# Reading a Binder Interface on a Hotdog-Fold Thioesterase Domain

## The surface being covered

The binder sits on a surface that offers several kinds of chemistry at once. A target helix contributes G37, G38, L41, A42 and D45. Beside it runs a strand from V61 to F70, mostly nonpolar but with charged residues such as D66, R67 and E69. Farther along are R91 and T92, then a loop from L123 to P130 that includes K129. The last patch is a highly charged tail, R153 to E161, with I158 as a nonpolar spot within it.

The target is a bacterial HotDog ACOT-type domain-containing protein; domains of this family are best known for cleaving acyl-CoA thioesters.

Target sequence: MPEKQENVPGKTPRESASTLSESMMPDQLNHHGNVFGGEILALVDKCGGVVARRHARSPVVTVMVDRVEFREPIYASDFVEAHGRLTHVGRTSMEVMVTVEAEQIETGRRRCTNICYLTYVALDKLNGKPAVVPPLILETDEDRRLHAAAERRRERRIADEGEGEE

The binder is a small protein with two helices and three strands. Helix 1 faces R91, T92, the loop and the tail, helix 2 faces the target's helix and V61, and strand 3 pairs with the target strand.

Starting design, the first baseline: MSFEEQIEKLEKELDKATSNSDNPVFSSEIRILALQAARQLLEEPDAKSKELSRRVKNKKGKKFDLKAKAKKIDNGLTLKVEIEEED

Modelled complex:
Amino acid sequence: MPEKQENVPGKTPRESASTLSESMMPDQLNHHGNVFGGEILALVDKCGGVVARRHARSPVVTVMVDRVEFREPIYASDFVEAHGRLTHVGRTSMEVMVTVEAEQIETGRRRCTNICYLTYVALDKLNGKPAVVPPLILETDEDRRLHAAAERRRERRIADEGEGEE
Amino acid sequence: MSFEEQIEKLEKELDKATSNSDNPVFSSEIRILALQAARQLLEEPDAKSKELSRRVKNKKGKKFDLKAKAKKIDNGLTLKVEIEEED
């Protein structure tokens, strides 16, 4: 596919990319001393929602969280950063990839702990109905790679959903 | 059902749930239910999936079922939300 930028009303992933940072507190730990996965997912969803709202400039609702990878645990007192960016945009839907990095306070060493893909649907601010979002402009090879991967995830989800019955 | 068809169904149900007045209906309830399903699944080592549901009403009194289903995969999980109007 030829590399070509459209300067139409679409938006690039960079325009909405967002980072949220949080310091983990003791009451967010399970009895093993690790941060509850639900706390991480909540941070991830908050981050993805910011990205989606910046793209759509309207309220959004989380409709799917896909492939939350748990790569490494997060410990007490880690600084946690969630980095979100769009990978795919449909008519009203948006997929945000959120990566989570934990930073050990004592050393400054950083590690990727989670990679998540969340789907949001935009809602019109005035009437609350599903709203059309700007198209996504793919500027870089990484934009195109991530977009192609998002297309494959959408196809895989359909196949996985067909497994449940005998 | 394709992914696009699943999104279209969700859009239709959200459209039914939303009044002409303010703010998105159920967005907070949807988020809470989804996060709860995922949290509970992650806290149950032997479970492979978790489904939670909740009945909600919009401002006009129409009833909807919210469902959130979390499923473990190789090194993570997936989560889906469904909304459907009740009679």

Both the complexes and the binding outcomes below are computed, not measured. Whether any of these designs binds in reality is unknown. Each variant is compared with the current baseline, and its substitutions are kept only when it is predicted to be better.

## The charged tail and the first helix

Would ordering F3→Q together with S27→A give me a better binder than I have now?

Prediction: Yes, a better binder, and both substitutions join the baseline. F3, at the start of helix 1, lies against the target's M64, R154, R157 and I158. Q3 keeps M64, R154 and I158, exchanges R157 for R153, and forms backbone hydrogen bonds with R154 and R156. Nearby, M1 and E4 gain backbone bonds with I158 and R154. On helix 2, residue 27 rests on V61 before and after. A polar side chain may suit this arginine-rich stretch better than an aromatic one, though the paired change leaves the credit shared.

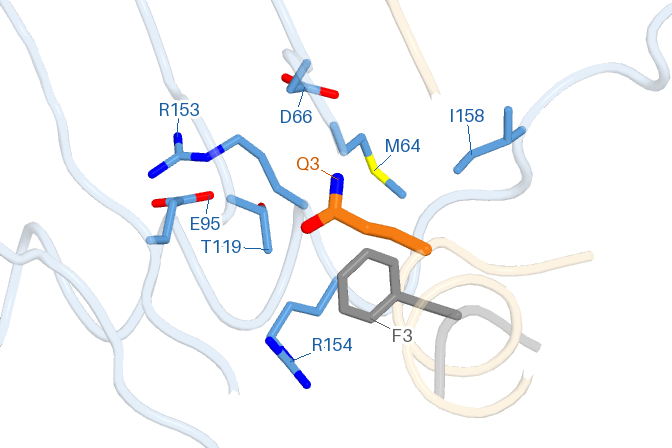
F3→Q near the target's M64, R153, R154 and I158, with the old side chain in gray, the new one in orange and target residues in blue. Dashes in these pictures mark polar contacts in a single prediction; the text follows the consensus of the predictions, so the two can differ.

Is the E11→N, I73→E variant worth synthesizing if my goal is tighter binding?

Prediction: No, it probably binds worse, and the baseline stays. E11, on helix 1, forms a salt bridge with the target's R91, and it hydrogen-bonds to T92 and packs against it. N11 keeps the hydrogen bond and touches P130, but the salt bridge is gone. On strand 2, I73 packs against R67, while E73 finds no lasting partner. The likely reason is that asparagine has no charge to offer R91, though the loss at I73 may matter too.

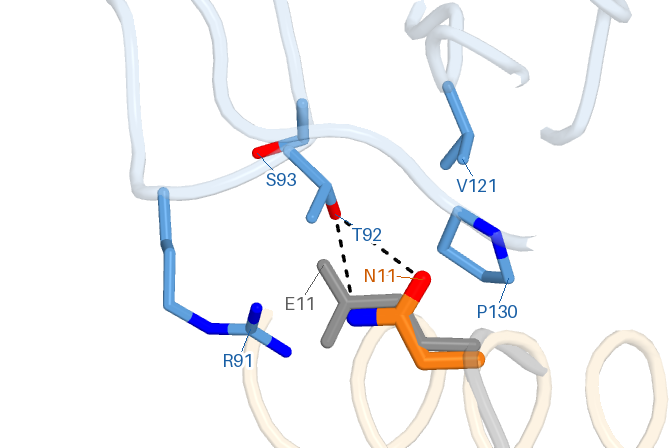
E11→N near the target's R91, T92, S93, V121 and P130.

Had the designers chosen A27→M and E82→D, would the binder have held onto the target more firmly?

Prediction: No, far less firmly, so neither is kept. A27 sits on helix 2 against the target's V61, and E82, at the end of strand 3, has no steady partner. The variant's modelled placement is too uncertain for its new contacts to be read. One inference is that methionine, much longer than alanine, is hard to fit against V61.

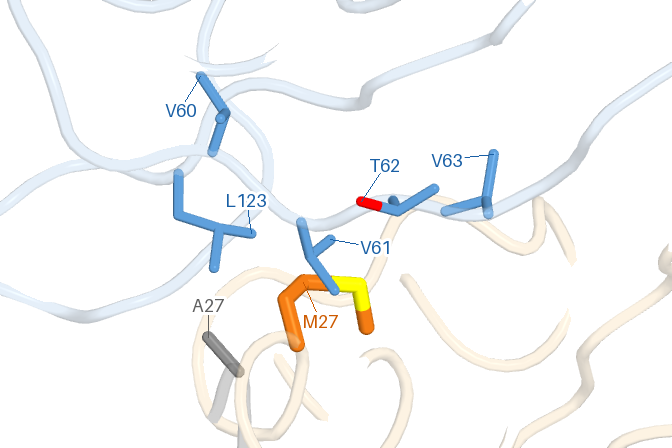
A27→M laid onto the earlier design's pose, near the target's V60, V61, V63 and L123.

## Along the strands

Would ordering K69→L and K71→R give me a better binder than I have now?

Prediction: No, a much worse binder, and the baseline is unchanged. Both lysines are on strand 2. In the baseline, K69 has no steady target contact and K71 only grazes A159 in the tail. The variant gives no dependable pose to compare. The earlier contacts don't explain so large a drop.

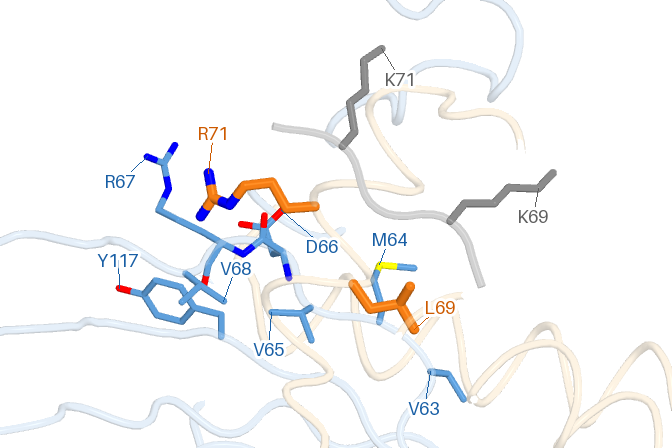
K69→L and K71→R laid onto the earlier design's pose, near the target's M64, V65, D66 and R67.

Is the L42→F, L77→V variant worth synthesizing if tighter binding is the goal?

Prediction: No, it probably binds worse, and the baseline stands. L42, on helix 2, packs against the target's G37 and F70, and F42 touches the same pair. L77, on strand 3, shares a backbone hydrogen bond with V68 and packs on it; V77 does both and reaches F70 as well. The one listed loss is R39's contact with G38. With so much preserved, the contacts give no clear reason for the decline.

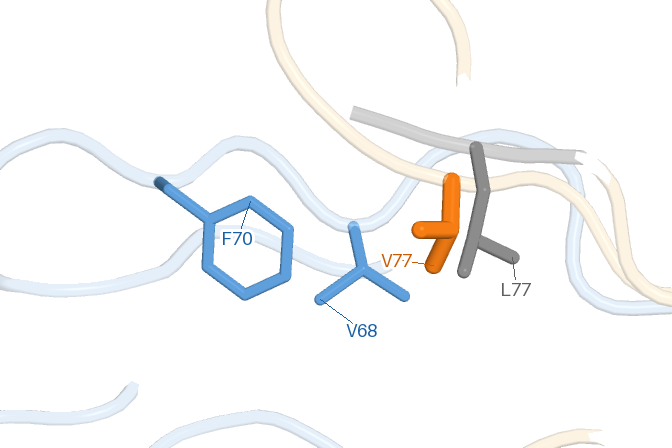
L77→V near the target's V68 and F70.

## Back to the start of helix 1

Had E4→D and N20→E been chosen, would the binder have held on more firmly?

Prediction: No, about as firmly as before, so the baseline does not change. E4 forms a salt bridge with the target's R154, packs against it and shares a backbone hydrogen bond with it. D4 does all of this too. In the loop after helix 1, N20 brushes K129, while E20 brushes L126 and N127. The simplest inference is that aspartate, though shorter, still brings the negative charge that R154 can pair with.

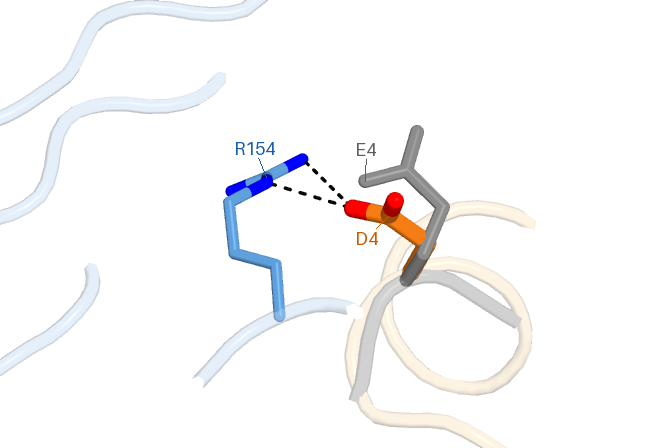
E4→D near the target's R154.

Would M1→Y plus E4→L give me a better binder than I have now?

Prediction: No, a far worse binder, and neither substitution is kept. In the baseline, M1 shares a backbone hydrogen bond with the target's I158, and E4 holds R154 by salt bridge, packing and backbone bond. No trustworthy pose emerges for the variant, so its replacement contacts are unknown. Leucine has no charge to pair with R154, which may be part of the problem, but Y1 could also contribute.

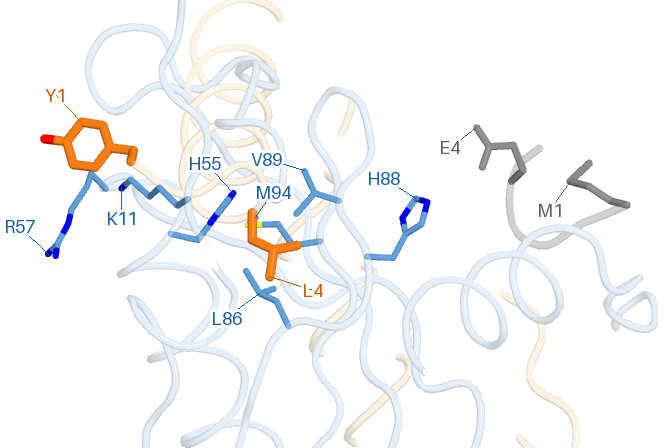
M1→Y and E4→L laid onto the earlier design's pose, near the target's R57, H88, V89 and M94.

## Helix 2 beside the target's glycines

Is the A38→G, R39→N variant worth synthesizing for tighter binding?

Prediction: Yes, likely worth it, and both substitutions enter the baseline. Residue 38 of the binder only skims the target's L41, as alanine or as glycine. R39 packs against the target's G38 and forms a salt bridge with E39; N39 keeps the first contact and gives up the second. L77 also stops packing on V68, though their backbone bond remains. The contacts don't account for the improvement, and the two changes can't be separated.

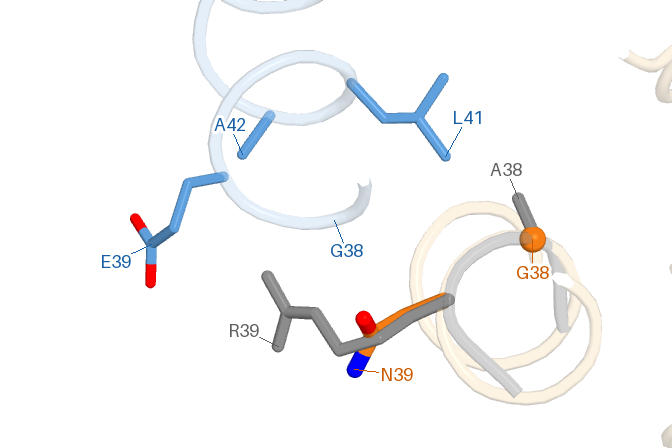
A38→G and R39→N near the target's G38, E39, L41 and A42.

Had the designers chosen L10→A and L77→I, would the binder have held onto the target more firmly?

Prediction: No, less firmly, and the baseline remains. L10, on helix 1, packs against the target's V63. A10 still touches it, while I77 keeps the backbone hydrogen bond with V68. Around them, E11 loses its salt bridge with R91 and its packing on T92, and S2 lets go of E155. Alanine probably covers less of V63 than leucine does, but the pairing leaves the blame unsettled.

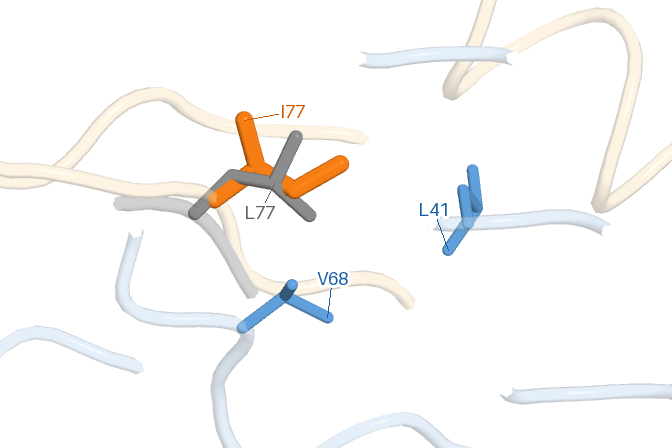
L77→I near the target's L41 and V68.

## The loop after helix 1

Would ordering S19→D with K50→G give me a better binder than I have now?

Prediction: Yes, a better binder, and both substitutions are carried forward. S19 grazes the target's N127, and D19 has no steady contact. Residue 50, on strand 1, touches nothing on the target in either form. Nearby, the T18 side chain moves its hydrogen bond from the backbone of G128 to that of N127, and D15 exchanges its salt bridge with K129 for packing. These shifts do not explain the gain.

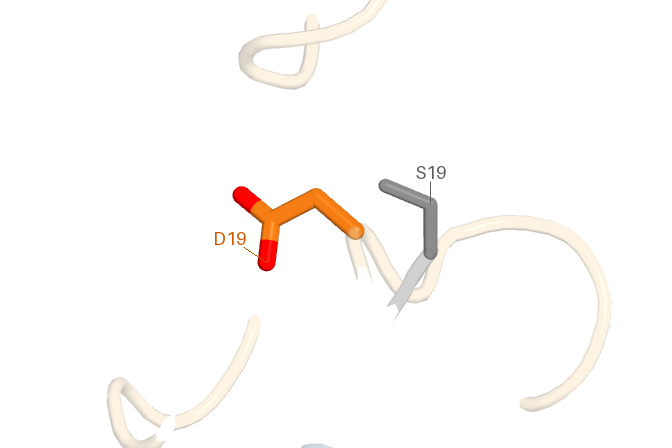
S19→D, with no target residue close enough to be drawn.

Is a T18→L, N20→D variant worth synthesizing if my goal is tighter binding?

Prediction: No, it probably binds worse, so the baseline holds. The T18 side chain hydrogen-bonds to the backbone of the target's N127 and packs on K129. L18 packs on L123 and G128 instead. D20 gains a backbone bond with N127, but S21 loses its own, and P24 leaves P59. D15 regains its salt bridge with K129, evidently without rescuing the prediction. A plausible reason is that leucine's side chain cannot hydrogen-bond as threonine's does.

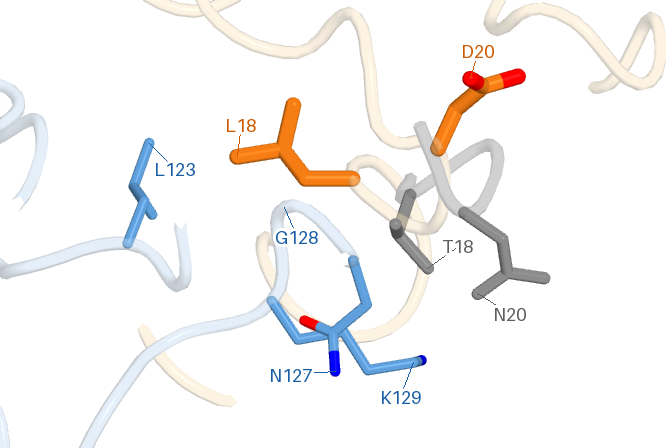
T18→L and N20→D near the target's L123, N127, G128 and K129.

Had E11→A and D15→N been chosen, would the binder have held on more firmly?

Prediction: No, far less firmly, and the baseline stays. E11 holds the target's R91 by salt bridge and T92 by hydrogen bond and packing, while D15 packs on K129. A11 and N15 both end up against P130, and S21 loses its backbone bond with N127. The inference is that two negative charges facing R91 and K129 have been removed; their separate effects can't be told apart.

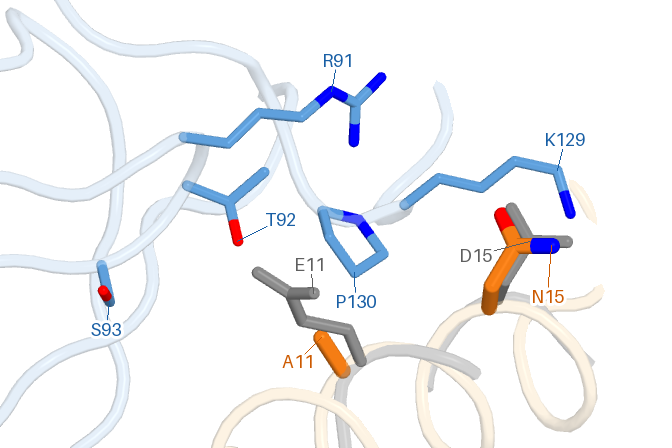
E11→A and D15→N near the target's R91, T92, K129 and P130.

## Strand 3 and its neighbors

Would N75→E and L77→I give me a better binder than I have now?

Prediction: No, a worse binder, and neither is kept. N75, in the loop before strand 3, shares a backbone hydrogen bond with the target's F70. E75 keeps that bond but brings its negative charge close to E69. I77 keeps its backbone bond with V68 and packs on it too. Repulsion between like charges at E69 is the likeliest reason, though S21 also loses its bond with N127.

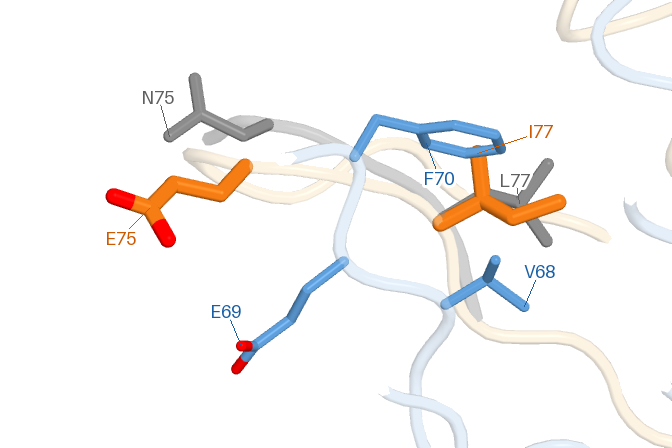
N75→E and L77→I near the target's V68, E69 and F70.

Is the S2→Q, L79→F variant worth synthesizing for tighter binding?

Prediction: No, it probably binds much worse, and the baseline is unchanged. S2 packs on the target's E155. L79, in the middle of strand 3, shares a backbone hydrogen bond with V65 and packs against it. The variant's pose is too unsure to show what replaces these contacts. Phenylalanine may simply be too bulky beside V65, but Q2 cannot be ruled out as a cause.

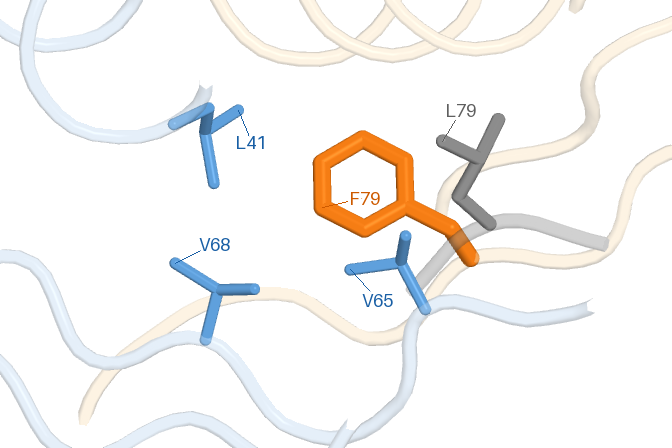
L79→F near the target's L41, V65 and V68.

Had the designers chosen S2→T and L77→I, would the binder have held onto the target more firmly?

Prediction: No, about as firmly as before, so the baseline stays. T2 still packs on the target's E155, and I77 still shares its backbone hydrogen bond with V68. L79 also picks up a contact with L41. Both swaps are conservative, one between small polar residues and the other between nonpolar residues of equal size, which fits the unchanged prediction.

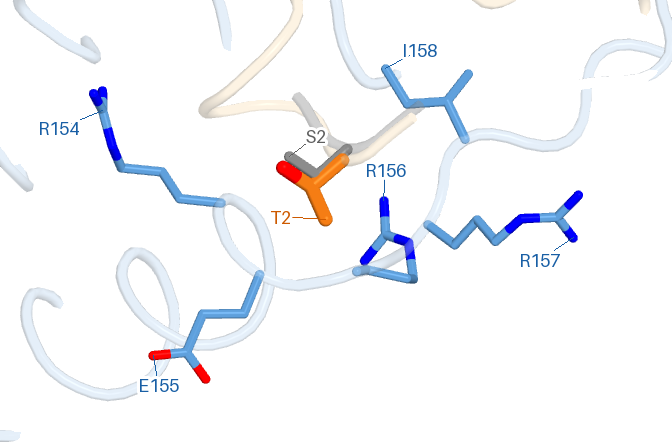
S2→T near the target's R154, E155, R156 and I158.

Would ordering E11→F and L35→W give me a better binder than I have now?

Prediction: No, a far worse binder, and neither is kept. E11 has its salt bridge with the target's R91 and its contacts with T92, while L35, on helix 2, packs on L41 and A42. The modelled pose is not reliable enough to trace new contacts. Phenylalanine cannot pair with R91's charge, which may explain part of the drop; the larger tryptophan may add to it.

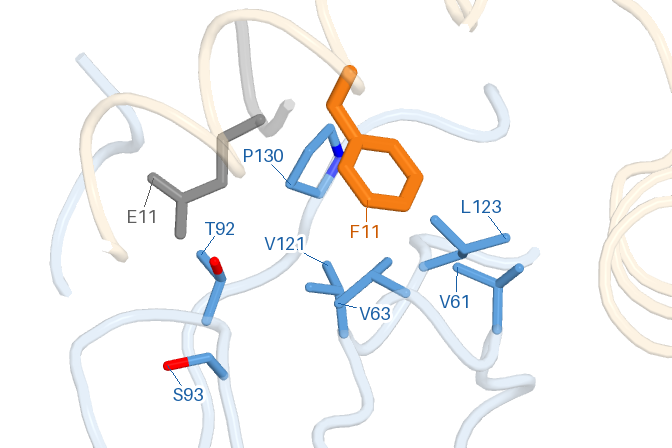
E11→F near the target's V61, R91's neighbor T92, V121 and P130.

## The overall best

The best design is the baseline that carries F3→Q, S27→A, A38→G, R39→N, S19→D and K50→G. It is predicted to bind far better than the starting design.

Final design: MSQEEQIEKLEKELDKATDNSDNPVFASEIRILALQAGNQLLEEPDAKSGELSRRVKNKKGKKFDLKAKAKKIDNGLTLKVEIEEED

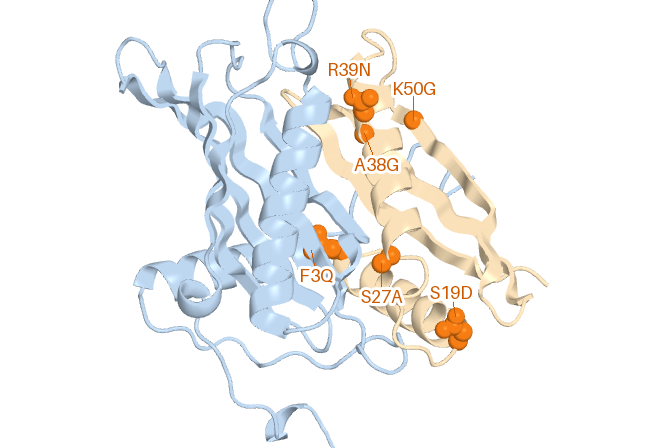
The whole final complex, with the target in pale blue, the binder in pale orange and the side chains that differ from the start as orange spheres.

## What this target wants from a binder

The predictions favor negative charge on helix 1. Position 11 faces R91 and T92, and every replacement tried there (asparagine, alanine, phenylalanine) came out worse, though always with a partner change. Position 4 faces R154: aspartate served as well as glutamate, while leucine arrived in a much weaker variant. An acid at position 15, near K129, also looks sensible, but it was never tested alone.

The nonpolar positions seem to want a close fit. Leucine is the safer choice at 10 against V63, at 35 against L41 and A42, and at 79 against V65. Position 27 favors small alanine over long methionine beside V61. Position 77 appears to tolerate isoleucine, since its backbone bond with V68 persists.

At the edges, glutamine at 3 suits the charged tail, threonine at 18 suits the loop near N127, and position 75 is best kept free of negative charge because E69 is close. The gains that came with the changes at 19, 38, 39 and 50 are worth keeping, but their contacts do not say why.

What to avoid, then, is uncharged side chains opposite R91 and R154, added bulk against V61 or V65, and acids beside E69. Each of these lessons rests on paired substitutions, so testing them one at a time would be the natural next step.